Side-chain edits in a minibinder against a Chitinophagaceae protein

The target is a Por secretion system C-terminal sorting domain-containing protein from Chitinophagaceae.

Target sequence, possibly a single domain: MHPGNIQLTLLNDGLDLLEVAVSKPGDLILKVLDVQGRIAKTIIEKVELGAQQLYLNMTDLNTGNYVLNAFIGGTFIQAIRFIKP

Starting binder sequence: DEELKEKFEEKLEEKLENKKDELEEENEAEVVVEIDEDNWVTVALHRNEEEGTVKVWAALVGGGGDYFEAEYDADDEDLAEEIAEDVTEYIFSQ

Co-folded model of the target and the binder:
Amino acid sequence: MHPGNIQLTLLNDGLDLLEVAVSKPGDLILKVLDVQGRIAKTIIEKVELGAQQLYLNMTDLNTGNYVLNAFIGGTFIQAIRFIKP
Amino acid sequence: DEELKEKFEEKLEEKLENKKDELEEENEAEVVVEIDEDNWVTVALHRNEEEGTVKVWAALVGGGGDYFEAEYDADDEDLAEEIAEDVTEYIFSQ
Repeated sequence: MHPGNIQLTLLNDGLDLLEVAVSKPGDLILKVLDVQGRIAKTIIEKVELGAQQLYLNMTDLNTGNYVLNAFIGGTFIQAIRFIKP
Repeated sequence: DEELKEKFEEKLEEKLENKKDELEEENEAEVVVEIDEDNWVTVALHRNEEEGTVKVWAALVGGGGDYFEAEYDADDEDLAEEIAEDVTEYIFSQ
């Protein structure tokens, strides 16, 4: 039923932690959107079935509010909001 | 609040209309619409040229994983209006 879930933890050391659980293996596509809906960054990672931790480099993003849209194998997983300090 | 629902639906429809060319050219488009300062909705659209369809997902951002999912005829003249109505009903029917 549900393709998975994600949890983002912002770290103070330059990389951010994404905890991912997916119900199928494939390409994890993360689209980071600004508040206008413009894509600020796209991250693509191959993932296996189940739980994984990924470290994301989002140091190139300006300070502000963002939406992270996540997809696995062409199917939407979840959207989360975060504030880039 | 019915005024908030109507404003959200109108804004969503407008943003979807503005993304029509991008969806046709790139087969993917995204919009973000603010309900209020603390509540945002994301809508993702994927076009399948071979099937002539558009698959749509929508979610309250940070809402715990629930999402709207539907498939539409890509040639529907009222596509943005239909998507906006369906998503708005999903978001506000909680």

All structures and outcomes here are computed, not measured, and real binding may differ.

True or false: the binder edit W57F weakens predicted binding to the target. False; it barely shifts, and the starting design remains the running best. On the binder's third strand, tryptophan and phenylalanine both rest against target F71 and F76, so the smaller ring seems sufficient for this aromatic patch.

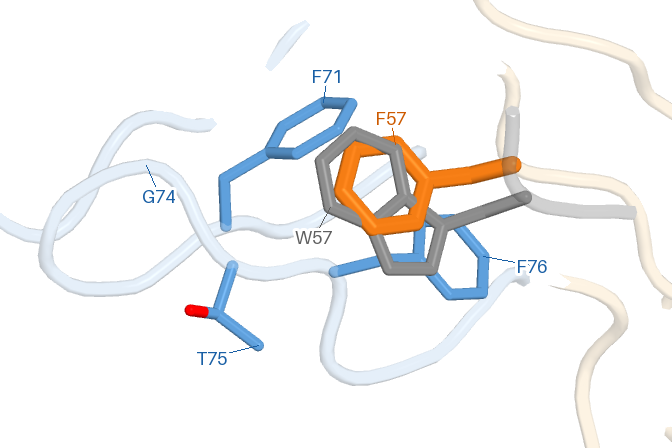
W57F is shown near target F71 and F76, with the old side chain gray, the new one orange and target residues blue. These views use one predicted model apiece and draw its polar contacts as dashes; the text counts only contacts that most of the models share.

With V61M, is predicted binding tightened or loosened? Loosened, by the look of it. Methionine in this binder loop meets the same target residues as valine: V67, A79, I80 and R81. However, the backbone hydrogen bond between neighboring binder G62 and target A79 disappears, suggesting that the longer side chain nudges the loop out of place.

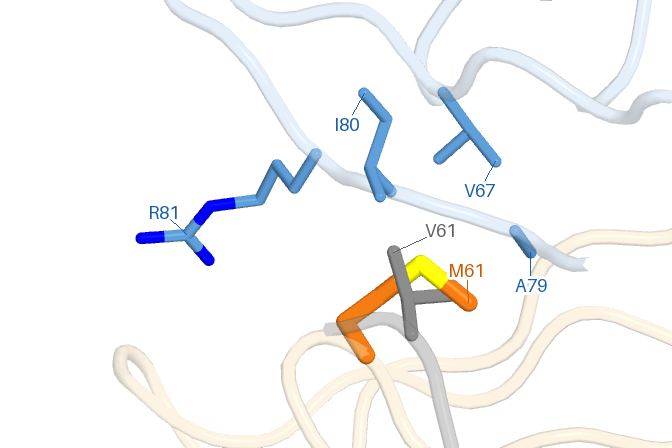
V61M is shown with target V67, A79, I80 and R81.

Would dropping E30N from a panel mean missing a better predicted binder? Yes; it is expected to bind better and becomes the running best. On the binder's first strand, glutamate forms a salt bridge with target K31 and lies against target L33 and I39. Asparagine keeps only the L33 contact, and binder V32 loses touch with target G37. Lost contacts do not explain a gain, but perhaps holding a charge beside hydrophobic residues costs more than the salt bridge repays.

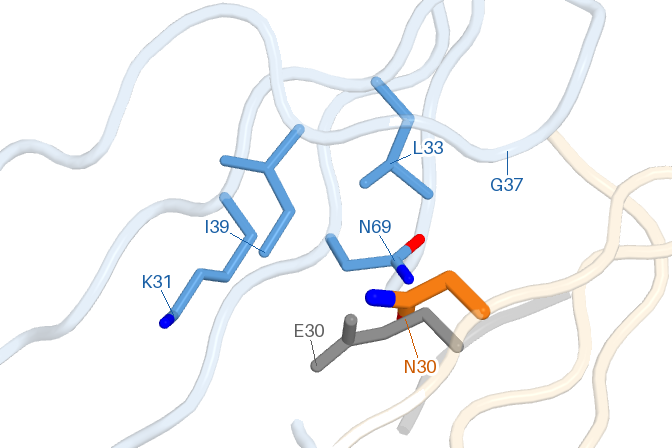
E30N is shown with target K31, L33, G37 and I39.

Does A44H make the binder stick better in the prediction? No, modelled binding is far worse. Alanine on the binder's second strand only grazes target N69 and F71. Histidine presses against F71, but binder H46 loses its own contact with that ring. The larger residue probably crowds a space its neighbor already uses.

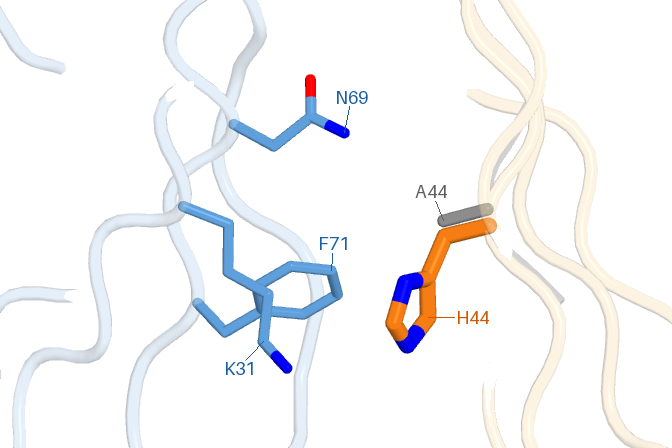
A44H is shown with target K31, N69 and F71.

True or false: E28D makes this a weaker binder in the model. True, predicted binding weakens. Glutamate on the binder's first strand makes a salt bridge with target K31, which aspartate, one carbon shorter, scarcely reaches. Binder H46 and W57 also lose contact with target F71, and new hydrogen bonds elsewhere do not compensate. Reach appears to matter here as well as charge.

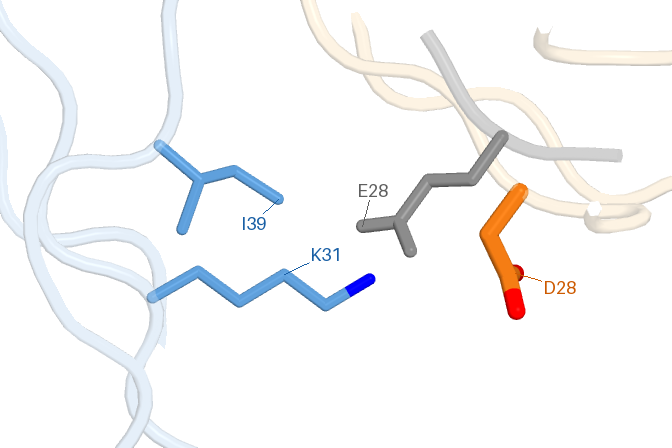
E28D is shown with target K31 and I39.

Does Y67A tighten or loosen modelled binding? Seemingly neither, so the running best is unchanged. Tyrosine in this binder loop touches target P3 and F76, while alanine retains only F76. The large ring and its contact with the proline appear dispensable.

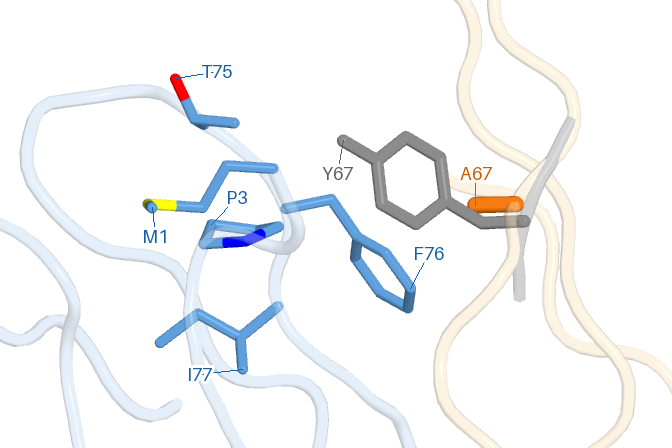
Y67A is shown with target P3, T75, F76 and I77.

Would skipping D38W+A44L+G62D mean missing a better predicted binder? No, computed binding declines sharply. In the binder's loops, W38 stays as marginal to target R81 as aspartate is, while D62 keeps the backbone bond to target A79, touches target I80 and hydrogen bonds to the R81 backbone. On the second strand, binder L44 meets target F71 as binder H46 loses it. That echoes A44H and suggests crowding, though the simultaneous edits prevent assigning blame.

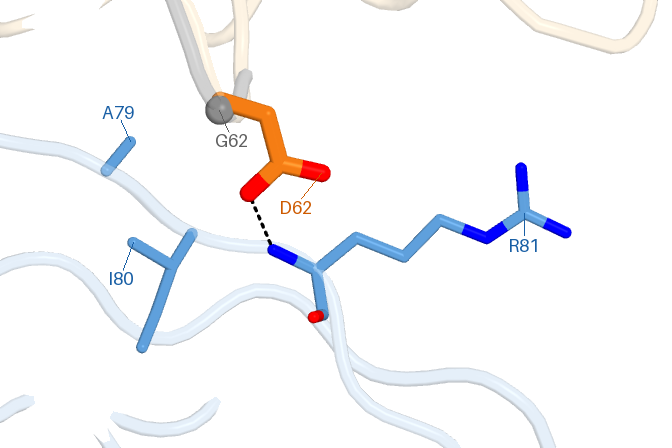
G62D is shown with target A79, I80 and R81.

Is H46V+W57G+G65M expected to help the binder stick? No, predicted binding is much worse. Binder H46 and W57, on adjacent strands, cover target F71, and W57 also covers target F76. Valine and glycine give up nearly all of that. The new loop methionine reaches target H2 and N5 and makes a backbone hydrogen bond to H2. Uncovering the aromatic patch plausibly outweighs these gains, although no edit is isolated.

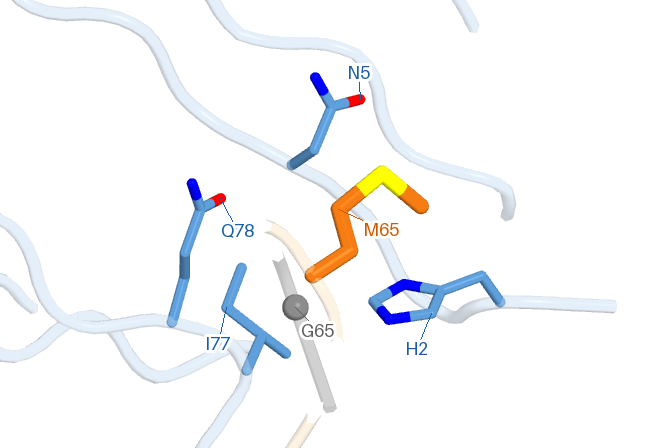
G65M is shown with target H2, N5, I77 and Q78.

True or false: E28I+D38G+G64L weakens computed binding. True, it is predicted to be weaker. Isoleucine cannot keep the salt bridge to target K31. In the binder's loops, G38 remains at the fringe of target R81, L64 finds no lasting partner, and E37 loses its backbone hydrogen bond to R81. The missing salt bridge fits the E28D result, but either loop edit may contribute.

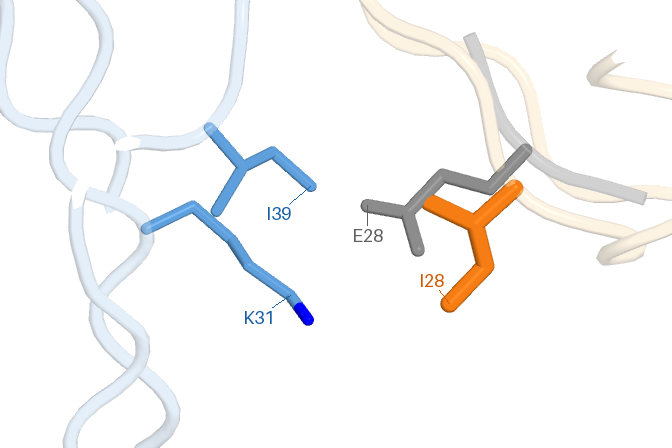
E28I is shown with target K31 and I39.

With E37Q+L60R+V61K, is the modelled grip tighter or looser? Far looser, and the prediction cannot place the binder reliably. In the running best, binder E37 bonds through its backbone to target R81, binder L60 skims target A79, and binder V61 nestles against target V67, A79, I80 and R81. Long, positive side chains may be unwelcome on a largely hydrophobic patch beside an arginine, but there are no trustworthy new contacts to confirm this.

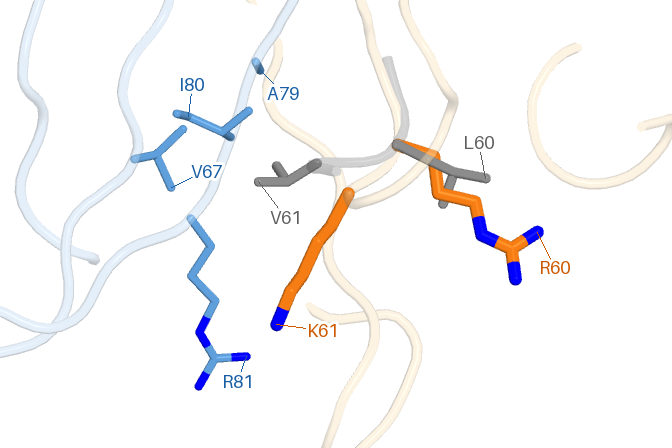
V61K and L60R are laid onto the earlier design's pose beside target V67, A79, I80 and R81.

If K19L is left off the panel, is a better predicted binder lost? No, expected binding declines. Lysine on the binder's first helix brushes the target loop at Q36, G37 and R38, whereas leucine makes no consistent contact. In some other variants this lysine hydrogen bonds to the backbone of target G37, so a long polar side chain may suit this edge.

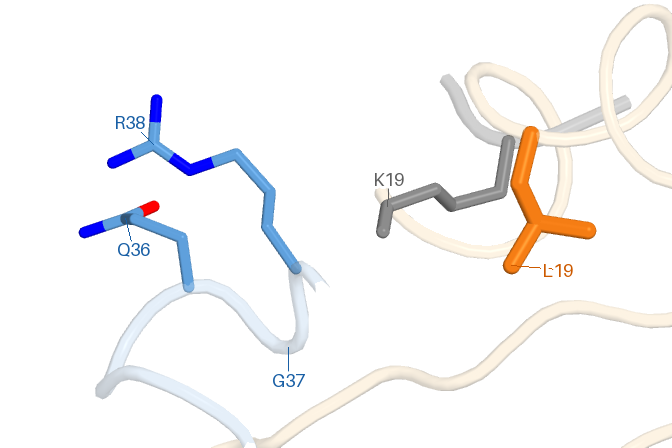
K19L is shown with target Q36, G37 and R38.

Does E37S improve how well the binder is predicted to stick? No, modelled binding stays roughly where it is, and the edit is not kept. This binder loop residue hydrogen bonds to target R81 through its backbone, which serine does too. That probably explains why the glutamate side chain is not missed.

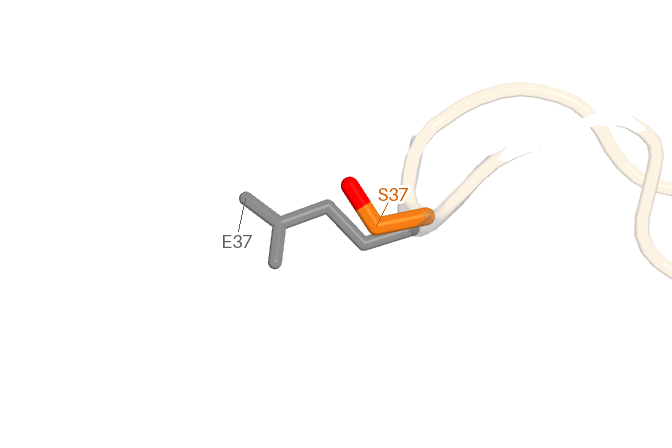
E37S is shown with no target residue near enough to be drawn.

True or false: D38A lowers predicted affinity. True, the model favors the running best. Both residues in this binder loop make only glancing contact with target R81, so direct contacts explain little. Aspartate may offer longer-range attraction to the arginine or help shape the loop. Elsewhere, binder T42 and Y67 lose their contacts with target A79 and P3, respectively.

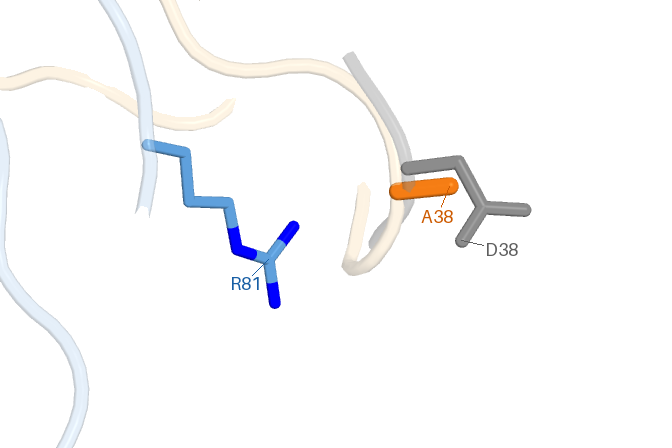
D38A is shown with target R81.

Is computed binding tightened or loosened by K19R+E28K+G62A? Greatly loosened, it appears. Binder R19 gains a hydrogen bond to the backbone of target Q36. However, binder K28 puts a positive charge beside target K31 in place of a salt bridge, and binder A62 loses the backbone bond to target A79. Both changes are plausible costs, but their shares cannot be separated.

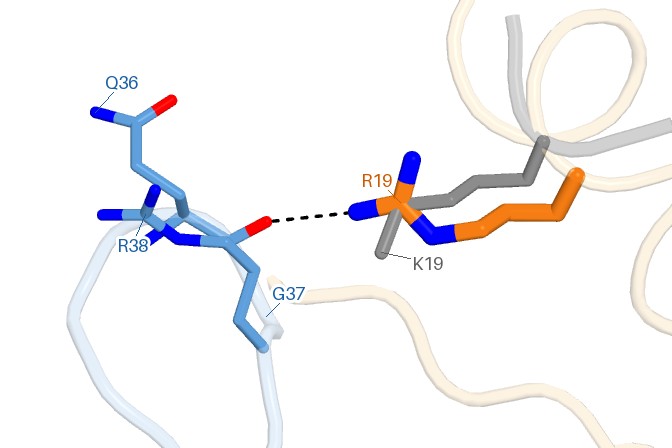
K19R is shown with target Q36, G37 and R38.

Would skipping N30F+W57F+Y67H mean missing a better predicted binder? Yes; modelled binding improves, and all three edits enter the running best. Where binder N30 touches only target L33, phenylalanine spans target K31, L33, I39 and F71. Binder F57 keeps target F71 and F76, and binder H67 keeps F76 but not target P3. Hydrogen bonds also form from binder K19 to the target G37 backbone and from the binder G63 backbone to target Q78. Since W57F and Y67A each change little alone, F30 is the likeliest contributor, though this variant does not isolate it.

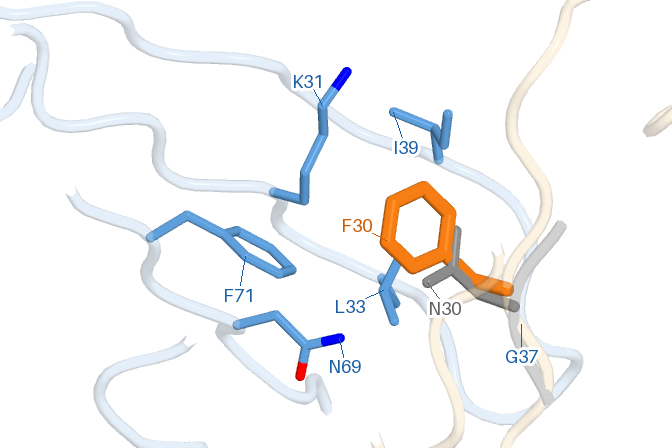
N30F is shown with target K31, L33, I39 and F71.

Does K15R+F30Q+E37R make the binder stick better in the model? No, predicted binding is far worse. Binder Q30 keeps target L33 and I39 and hydrogen bonds to target N69, but lets go of target K31 and F71. On the binder's first helix, R15 loses lysine's faint contact with target V35, while binder R37 remains peripheral to target R81. Losing the ring is a likely cost, though the other edits may add to it.

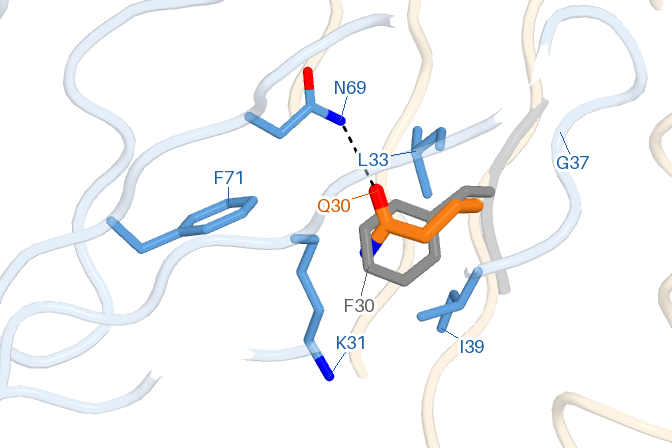
F30Q is shown with target K31, L33, I39, N69 and F71.

True or false: F30L weakens expected binding. True, it is predicted to be much weaker. Leucine still lies against target K31, L33 and I39, but touches target N69 instead of F71. This single edit suggests that hydrophobicity alone is not enough at binder position 30, and that a broad aromatic ring reaching target F71 matters.

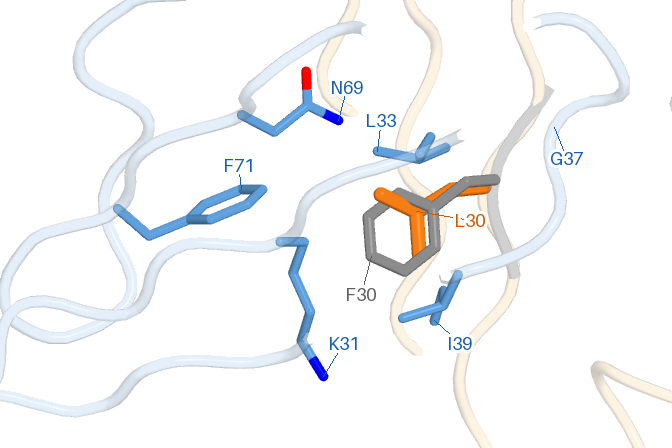
F30L is shown with target K31, L33, I39, N69 and F71.

Which design comes out best overall? It carries E30F+W57F+Y67H relative to the start. It is predicted to bind far better than the starting design, with a confidently modelled interface.

Final binder sequence: DEELKEKFEEKLEEKLENKKDELEEENEAFVVVEIDEDNWVTVALHRNEEEGTVKVFAALVGGGGDHFEAEYDADDEDLAEEIAEDVTEYIFSQ

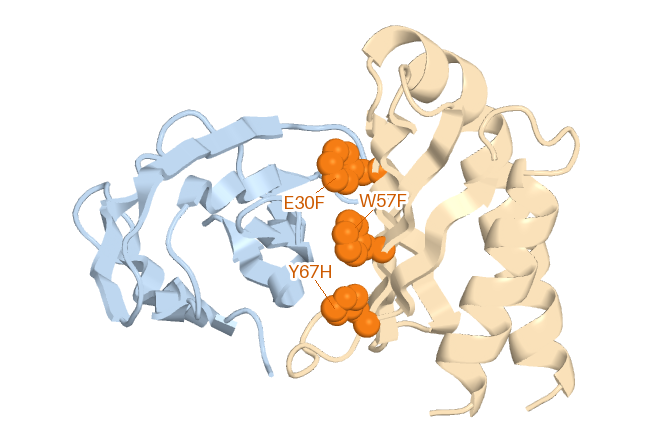
The final complex is shown with the target pale blue, the binder pale orange and side chains that differ from the start as orange spheres.

What does this target want from a binder? The predictions favor aromatic cover for its exposed hydrophobic face. Binder F30 links target L33 and I39 with F71, binder H46 also meets F71, and either phenylalanine or tryptophan at binder position 57 spans target F71 and F76. Binder V32 and W40 cover target V67, and binder T42 hydrogen bonds to target N69, though no edit tests these three.

Around that core, the predictions favor a binder with a small alanine at 44, a compact valine at 61 and glycine at 62, whose backbone pairs with target A79. At the rim they favor glutamate at 28, long enough to reach target K31, along with binder K19 and D38. Binder positions 37 and 67 tolerate smaller residues. The predictions argue against bulk at 44 or 61, a shorter or nonacidic residue at 28, and removing the binder rings that face target F71.